Mutating an antibody Fv against a bacterial MIP18 family-like domain

The target was a bacterial MIP18 family-like domain-containing protein.

Target sequence: MTLKERIEDALRGVIDPGTKLDIMRMKLVRDILIDQDGGVNLTFRPASPVCPMAFKLCYDIKTAVQQVEGVKGVEVKVAGYDRADELMEVLKQAGNQ

Starting Fv, numbered sequentially along each chain: VH: QVQLVQSGAEVKKPGSSVKVSCKASGGSSSVQLWSWVRQAPGQGLEWMGWIIAKFGIENYAQKFQGRVIITADESSNTAYMELNSLKSEDTAVYYCAKAAYEEGPDGKEKTLVPAAIWGQGTMVTVSS VL: DIVLTQTPLSLPVSLGDQASISCRSSQSLLNSDGNNNLHWYLQKPGQSPKLLIYKASNRFSGVPDRFSGSGSGTDFTLKISRVEAEDLGVYFCSQYNLLRPTTFGAGTKLELK

Backbone model:
């Protein structure tokens, strides 16, 4: 499997507790880009601009992708969420090392 | 400016539990990231866990997994640490610490600094 | 877990001396945003730790400019340009990342000769 396919597989393991569906099926993750050094960029768009689970899902996304072999770092951009700036500030404390 | 005030010292028997509180005064309205760290007499610092209760995320050191429960109440600006099944080696000073925002050099951008402000510590003594 | 190794463990000084304390990490602390997740604390006798330097080189509010931090990746240094009596105590380095356990160095005791 390619690195991108392994990342997508890891993301299918992230379940929205409200819907019981994986977040890839719900199309909450878009624009997955992998650079030459194993850096991953992706966009998280929750189903609602006021989604109560947005922080937990985003944290779980970063955790799941970071654990994939070959991933050197994960940058998550948040779109379509009222508290996107606050969420992205918390994600900075979950650093890529 | 922000102060963290912890509950008072406790003496406990082995096998019992302790719950330490930590209240912030003059706090920010931003992200409430609370950490708990302990220090046994004459020893270094040992991280126990953190919580961001508003966001439903938390993490515990493996050593304490299953024995420690960290909670927070944002309406009262108070965090709690409960340690169960106490042993004599749990004798330590228990600290809470809270993240703080720092302004960037030009005052435009704020940075979240974890474990920036610490409480005074709570001595917990476990003896038979 | 990331191991932080401080040297020296004890640093005897005279007031007015320059002091330098090293922290070495078992893994790189350089985040993809260019910041290093390495922090420095001072614990004076009978007191709680107080933050001095965050993210390797940034002084926390209220910290005198005689304190400076430097380094990147695995090797970090805290310097005190002129030691004052209020600077005596134990200095800890720490690494903090929400995705992994927080760890501390064993400490460096800054004490009078």
């Amino acid at each position: 499997m390619t690195l991108k396919e392994r990342i997508e597989d890891a993301l299918r393991g992230v379940i929205d507790p409200g819907t019981k569906l994986d977040i890839m099926r719900m199309k909450l993750v878009r624009d997955i880009l992998i650079d030459q050094d194993g850096g991953v960029n992706l966009t998280f768009r929750p189903a609602s601009p006021v989604c109560p689970m947005a922080f937990k899902l985003c944290y779980d996304i970063k955790t799941a992708v970071q654990q994939v072999e070959g991933v050197k770092g994960v940058e998550v951009k948040v779109a379509g969420y009222d508290r996107a700036d606050e969420l992205m500030e918390v994600l900075k404390q979950a650093g890529n090392q | 400016q922000v102060q963290l005030v912890q509950s008072g010292a406790e003496v406990k028997k082995p096998g019992s539990s302790v719950k330490v509180s930590c209240k912030a005064s003059g706090g920010s309205s931003s992200v409430q990231l609370w950490s708990w760290v302990r220090q046994a007499p004459g020893q270094g610092l040992e991280w126990m866990g953190w919580i961001i209760a508003k966001f439903g995320i938390e993490n515990y050191a493996q050593k304490f997994q299953g024995r420690v429960i960290i909670t927070a109440d944002e309406s009262s600006n108070t965090a709690y640490m409960e340690l169960n099944s106490l042993k004599s080696e749990d004798t330590a000073v228990y600290y809470c610490a809270k993240a703080a925002y720092e302004e960037g050099p030009d005052g435009k951008e704020k940075t979240l600094v974890p474990a920036a402000i610490w409480g005074q510590g709570t001595m917990v003594t476990v003896s038979s | 877990d990331i191991v932080l190794t401080q040297t020296p463990l004890s640093l005897p000084v005279s007031l007015g001396d320059q002091a330098s304390i090293s922290c070495r990490s078992s893994q790189s602390l350089l985040n993809s945003d260019g910041n290093n997740n390495l922090h420095w604390y001072l614990q004076k006798p009978g007191q709680s730790p107080k933050l001095l330097i965050y993210k390797a080189s940034n002084r926390f509010s209220g910290v005198p400019d005689r304190f400076s931090g430097s380094g990147s990746g695995t090797d970090f240094t805290l310097k005190i340009s002129r030691v004052e009596a209020e600077d005596l105590g134990v200095y800890f380095c720490s690494q903090y990342n929400l995705l992994r356990p927080t760890t501390f160095g064993a400490g460096t005791k800054l004490e009078l000769k």

All structures and changes in binding described here were predicted by computer, and none was measured.

Round 1 tested VH F55R + VL L99F, which came out behind the starting design in the prediction. VH F55 in CDR-H2 had rested against target F55, E86 and V90, and VL L99 in CDR-L3 against target Y59 and A94. The variant could not be placed reliably on the target, so neither mutation could be singled out. The start remained the running best.

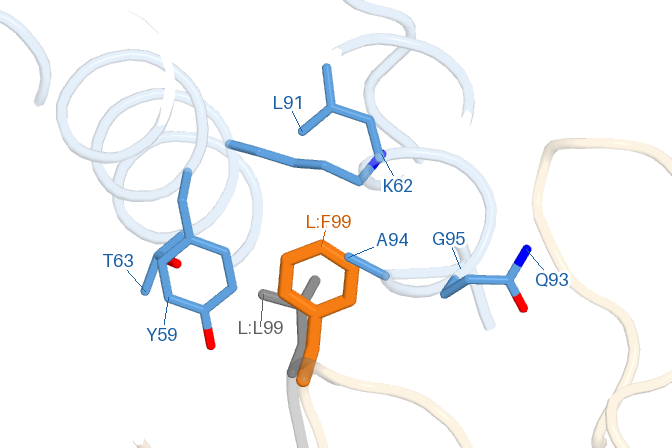
VL L99F overlaid on the earlier pose near target Y59, K62 and A94, with the old side chain gray, the new one orange and target residues blue. Each close-up shows one of several predicted models, with close polar atoms joined by dashes; the text goes by what most predictions agree on, which may be fewer bonds.

Round 2, VH F55V + VL S32R + VL N97R, was predicted to impair binding. VL S32 in CDR-L1 had hydrogen-bonded to target N96, and VL N97 in CDR-L3 to target Q97 and the G95 backbone. Long arginines might have disrupted these close polar contacts, while valine offered less surface than VH F55. With no dependable pose this remained conjecture, and the variant was dropped.

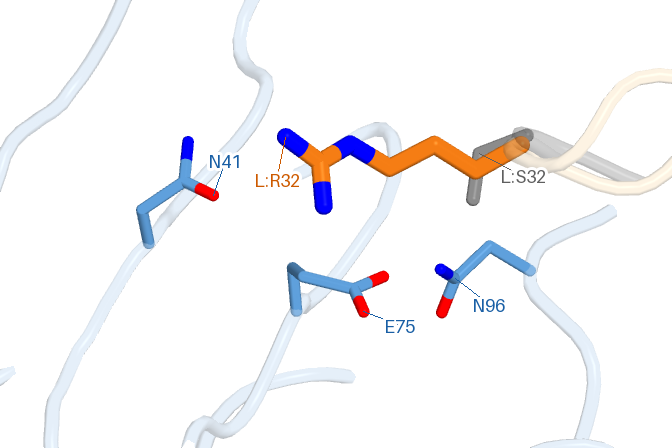
VL S32R overlaid on the earlier pose near target N41, E75 and N96.

Round 3 tried VH K54W + VL S32K + VL L99W, a poorer predicted binder. It removed the positive VH K54 from beside target R83, but also replaced the serine bonded to target N96 and put a very large ring where leucine had met target Y59 and A94. The new contacts could not be resolved, and the start was retained.

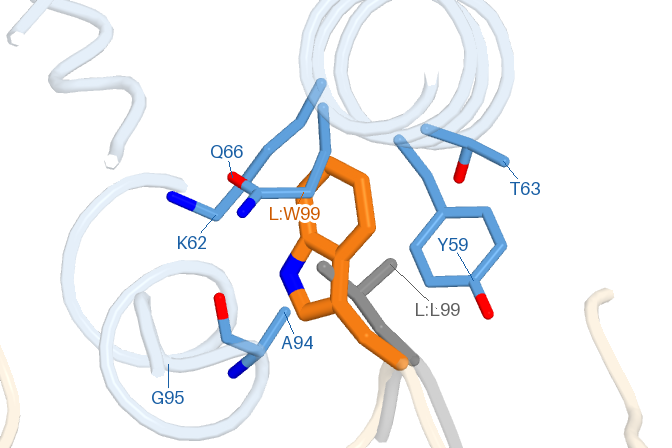
VL L99W overlaid on the earlier pose near target Y59, K62, T63 and A94.

In round 4, VH G56F + VL Y96M improved predicted binding. The CDR-H2 glycine had only grazed target K56, whereas phenylalanine lay against target M53 and K56. Neither residue at VL 96 held a lasting contact, so the added hydrophobic surface was the likelier cause, although it was not tested alone. VH V31 lost touch with target E86 and V90, and VH L112 lost its backbone hydrogen bond to target E89. The pair became the running best.

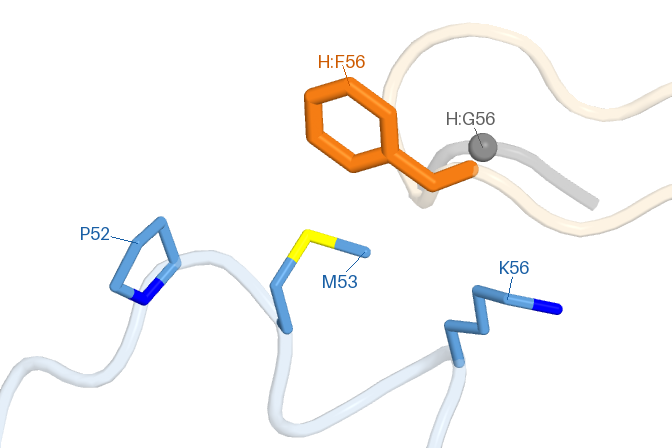
VH G56F beside target P52, M53 and K56.

Round 5, VL S28V + VL L98P, came out far behind in the prediction. VL S28 had only brushed target Q97, but VL L98 had touched target A94 and hydrogen-bonded to target Y59 through its backbone. Proline lacks a backbone NH and restricts loop shape, so it may have disturbed this CDR-L3 anchor. No trustworthy pose was available to check this, and both mutations were discarded.

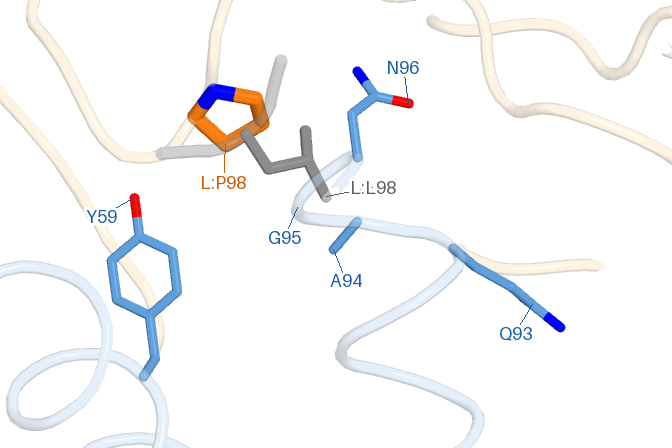
VL L98P near target Y59, Q93 and A94.

Round 6 combined VH I57Y + VL S32T + VL N97M, and predicted binding was reduced. VH I57 had sat against target F55, K56 and Y59, where tyrosine might have been too bulky. VL S32 had been bonded to target N96, while VL N97 was by then only loosely engaged. The variant's placement was too uncertain to separate these effects, and the running best stood.

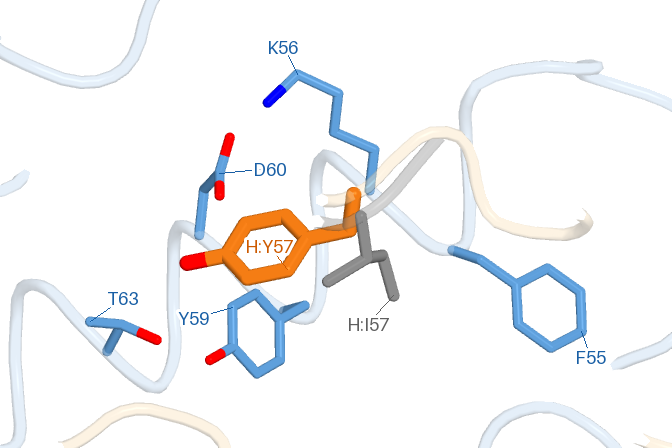
VH I57Y overlaid on the earlier pose near target F55, K56 and Y59.

Round 7, VH I57L + VL L99F, gave a better predicted binder. VH L57 kept the contacts with target K56 and Y59 but not F55. VL F99 still met target Y59, K62 and A94, and exchanged Q66 for G95; a flat ring plausibly suited this space between helix and tail. New backbone hydrogen bonds joined VH K110 to target Q93 and VL S32 to target N96. Both mutations were carried forward, suggesting that the effect of VL L99F in round 1 had depended on its partner or background.

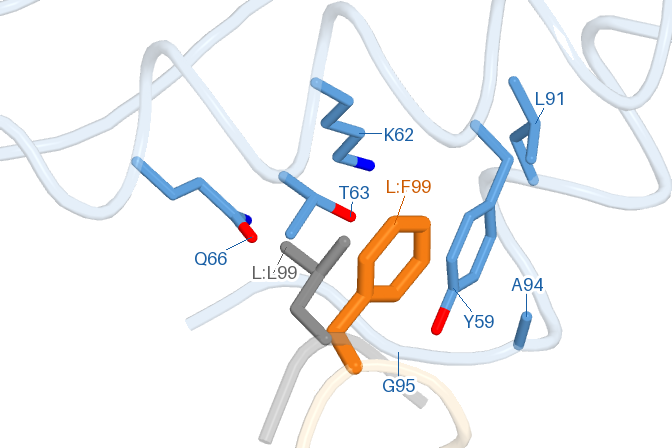
VL L99F among target Y59, K62, L91, A94 and G95.

Round 8 introduced VH K110R + VH P114T + VL L30V and was predicted to improve binding. In CDR-H3, VH P114 had made no lasting contact, but threonine hydrogen-bonded to target Q97 through both backbone and side chain, a plausible source of the gain. VH R110 lost the lysine's backbone bond to target Q93, and VL V30 lost the leucine's faint touch on target Q97. Elsewhere, VL D33 and N37 engaged the target's tail, and VH K54 moved clear of target R83. All three mutations were kept.

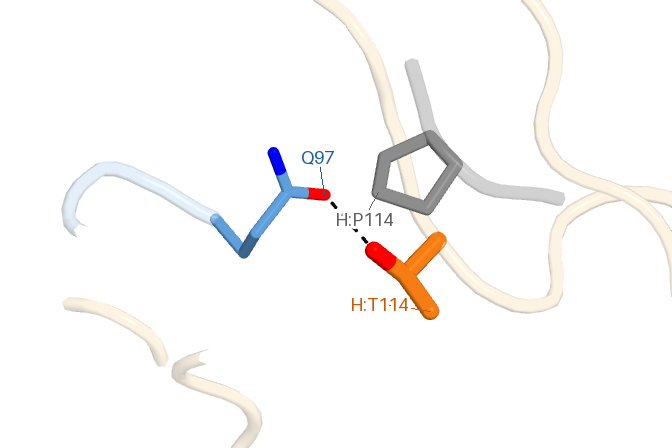
VH P114T beside target Q97.

Round 9, VH E109T + VH T114V + VL N37Y, was a much poorer predicted binder. Valine, lacking threonine's hydroxyl, lost the bonds to target Q97 and leaned on Q93. VL N37 had held target G95 to Q97, whereas tyrosine reached target Q93 and the K92 backbone. VH 109 stayed out of contact. The pose shifted, several CDR-L1 contacts with target N96 disappeared, and VH K54 again neared target R83. A loosened hold on the tail probably contributed, and the variant was set aside.

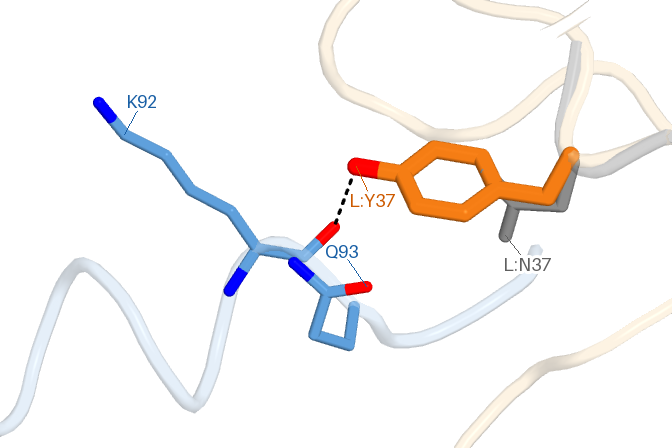
VL N37Y near target K92 and Q93, with the old binder overlaid on the new pose.

In round 10, VL N31T + VL S32A + VL F99V sharply reduced predicted binding. VL F99 had spanned target Y59, K62, Q66, L91, A94 and G95, but valine reached only A94. Alanine gave up the serine's hydrogen bonds to target N96, and VL T31 only skimmed that residue. The Fv moved, forming salt bridges from VH E109 to target K92 and VH R110 to target E89. These apparently could not offset the lost packing and hydrogen bonds, and the running best was unchanged.

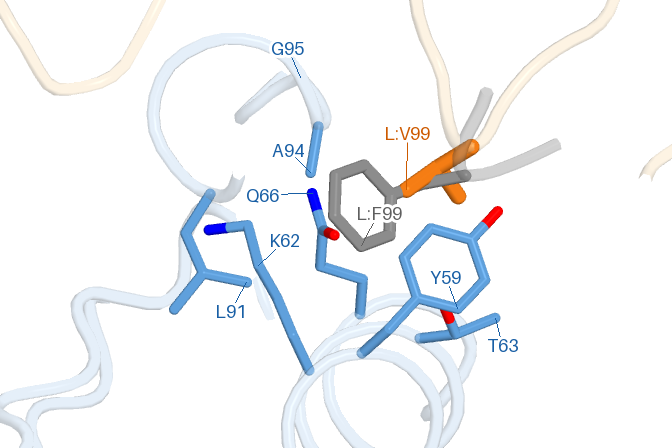
VL F99V among target Y59, K62, L91 and A94.

Round 11, VH F55R + VH E102Q + VL T102I, came out ahead in the prediction. VH R55 still lay against target F55, but lost V90 and sat near the like-charged target R83. Neither position 102 held a contact before or after. The pose shifted: VH V31 reached target E86, VH I52 target V90 and VH F56 target P52, while VH T114 released target Q97 and VH L57 left target K56. The arginine's own contacts did not explain the gain, which may have come from this repacking. The variant became the running best, though VH F55R had been in a losing pair in round 1.

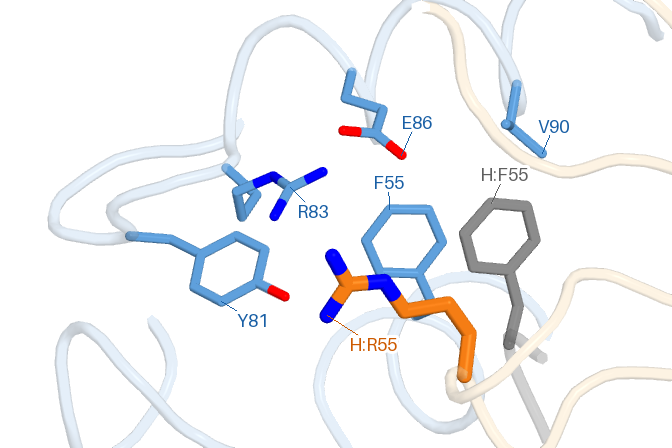
VH F55R near target F55, R83, E86 and V90.

Round 12 tested VH V31N + VH I52M + VL F99I, and predicted binding fell. VH N31 in CDR-H1 lost the valine's contact with target E86, while VH M52 preserved the one with target V90. VL I99 kept target Y59, K62 and A94 and added T63, but no longer reached L91. The backbone bond between VL V30 and target N96 also went. Thinner hydrophobic packing was a possible cause, and nothing was carried forward.

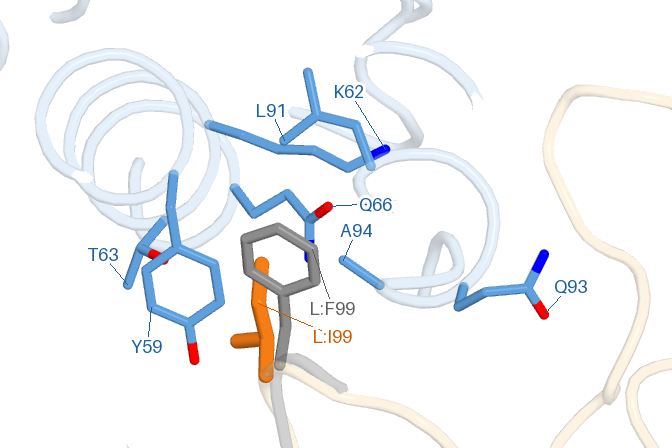
VL F99I among target Y59, K62, T63, L91 and A94.

Round 13, VL S32R + VL F99V, was predicted to impair binding severely. The serine had been only loosely engaged, and arginine formed a salt bridge with target D35 and touched target G73. Valine retained target Y59 and A94 and added T63, but lost K62 and L91; the VL V30 bond to target N96 was lost too. As in round 10, a new salt bridge did not rescue a design with valine at VL 99. The pair was rejected.

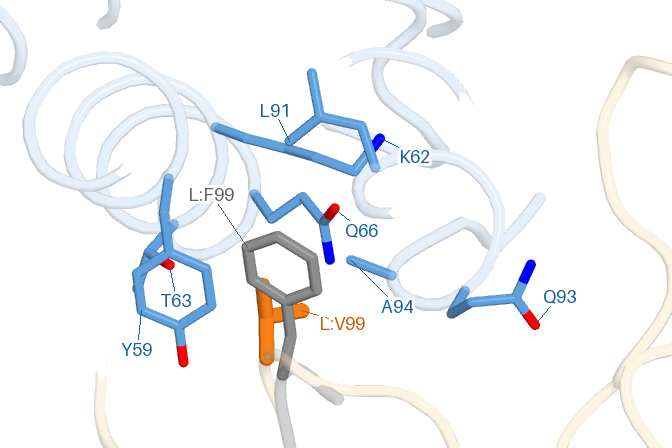
VL F99V near target Y59, K62, T63, L91 and A94.

With VH E103K + VH E109T in round 14, predicted binding was improved. Neither CDR-H3 position held a contact before or after, and the only addition was a hydrogen bond from VL K55 in CDR-L2 to target Q93. The contacts explained little; the more positive loop may have acted through its shape or through longer-range electrostatics. Both mutations entered the running best.

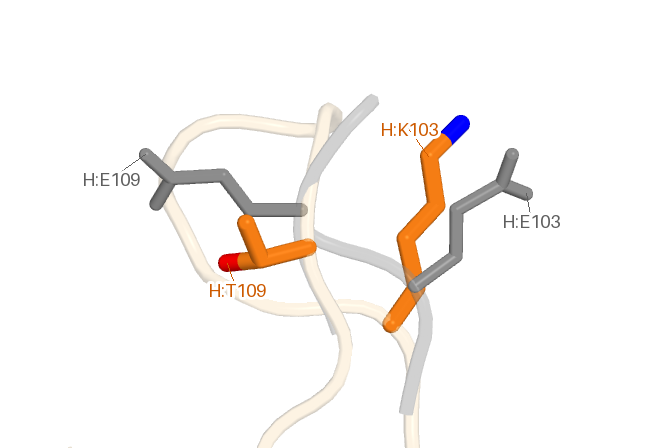
VH E103K + VH E109T, with no target residue close enough to be drawn.

Round 15, VH F56V + VL V30Q + VL F99Y, ended far behind in the prediction. VH V56 kept target M53 but traded P52 for K56, and VL Q30 lost the backbone bond to target N96. VL Y99 hydrogen-bonded to target T63 yet lost K62 and L91, so its hydroxyl may have drawn the ring out of position. VH W50, I52 and R55 also lost their contacts with target Y59, V90 and F55, respectively. The running best was retained.

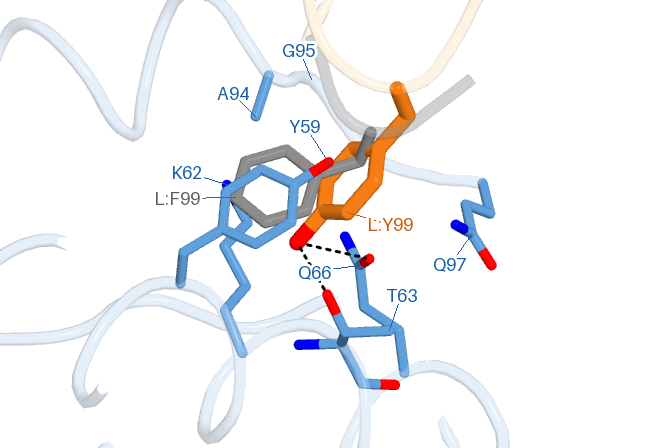
VL F99Y near target Y59, K62, T63 and A94.

Round 16 tried VH W50L + VH F56L, which greatly reduced predicted binding. VH W50 had lain against target Y59, and VH F56 against target P52 and M53. Leucine preserved hydrophobicity but probably not the reach of either ring. No credible pose emerged, and both mutations were dropped.

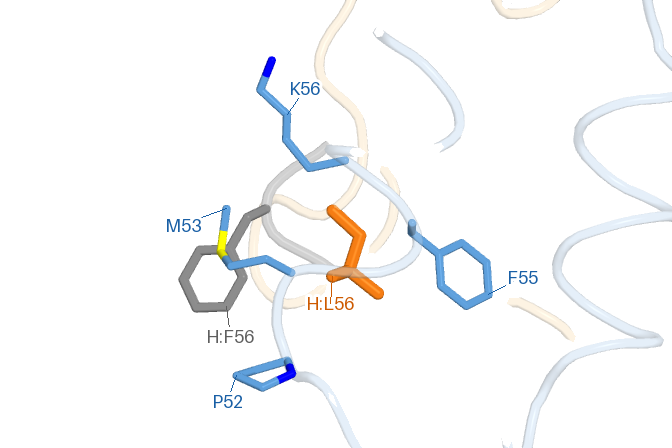
VH F56L overlaid on the earlier pose near target P52, M53, F55 and K56.

Round 17, VL Q27M + VL S32L, left predicted binding essentially unchanged. VL M27 brushed target Q97, where glutamine had made no lasting contact. VL L32 settled against target E75 and N96, which serine had only grazed, but the VL V30 backbone bond to target N96 was lost. Gain and loss may have cancelled, and the running best stayed.

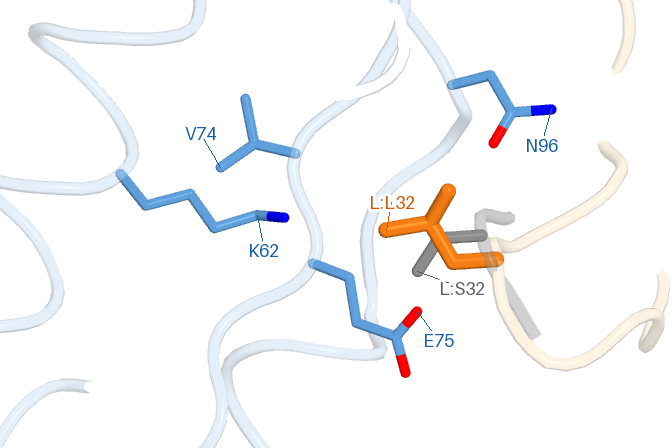
VL S32L near target K62, V74, E75 and N96.

The round 14 design was the best overall, a far better predicted binder than the start, with a confidently modelled interface. It carried VH F55R + G56F + I57L + E102Q + E103K + E109T + K110R + P114T and VL L30V + Y96M + L99F + T102I.

Final Fv: VH: QVQLVQSGAEVKKPGSSVKVSCKASGGSSSVQLWSWVRQAPGQGLEWMGWIIAKRFLENYAQKFQGRVIITADESSNTAYMELNSLKSEDTAVYYCAKAAYQKGPDGKTRTLVTAAIWGQGTMVTVSS VL: DIVLTQTPLSLPVSLGDQASISCRSSQSLVNSDGNNNLHWYLQKPGQSPKLLIYKASNRFSGVPDRFSGSGSGTDFTLKISRVEAEDLGVYFCSQMNLFRPITFGAGTKLELK

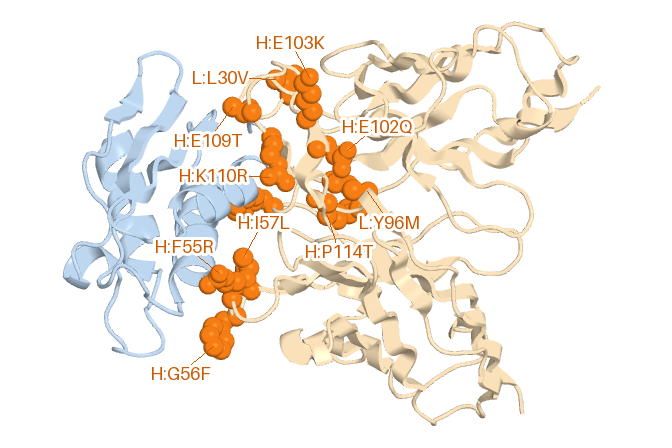
The whole final complex, with the target pale blue, the binder pale orange and side chains that differ from the start shown as orange spheres.

The predictions favored hydrophobic coverage of two target helices. Phenylalanine at VL 99 lay against target Y59, K62, T63, L91 and A94. In CDR-H2, the favored arrangement had aromatic VH W50 on target Y59, aromatic VH F56 on target P52 and M53, and aliphatic VH I52 and L57 on target V90 and on F55, K56 and Y59, respectively. Arginine at VH 55 was tolerated in the later background despite nearby target R83.

Around this core, the predictions favored hydrogen bonds, many involving backbone. VL L98 bonded to target Y59 and Q93, VH N59 to target Y59, VH T111 and L112 to target E89, and VL N31, K55 and V30 to target K92, Q93 and N96, respectively. A less acidic CDR-H3 also accompanied later gains.

The predictions argued against valine, isoleucine, tyrosine or tryptophan at VL 99, proline at VL 98, smaller side chains at VH 50 and 56, and positive residues at VL 32, whose variants all came out behind. New salt bridges did not make up for lost packing. Because every round changed several residues, these preferences remained inferences from combinations.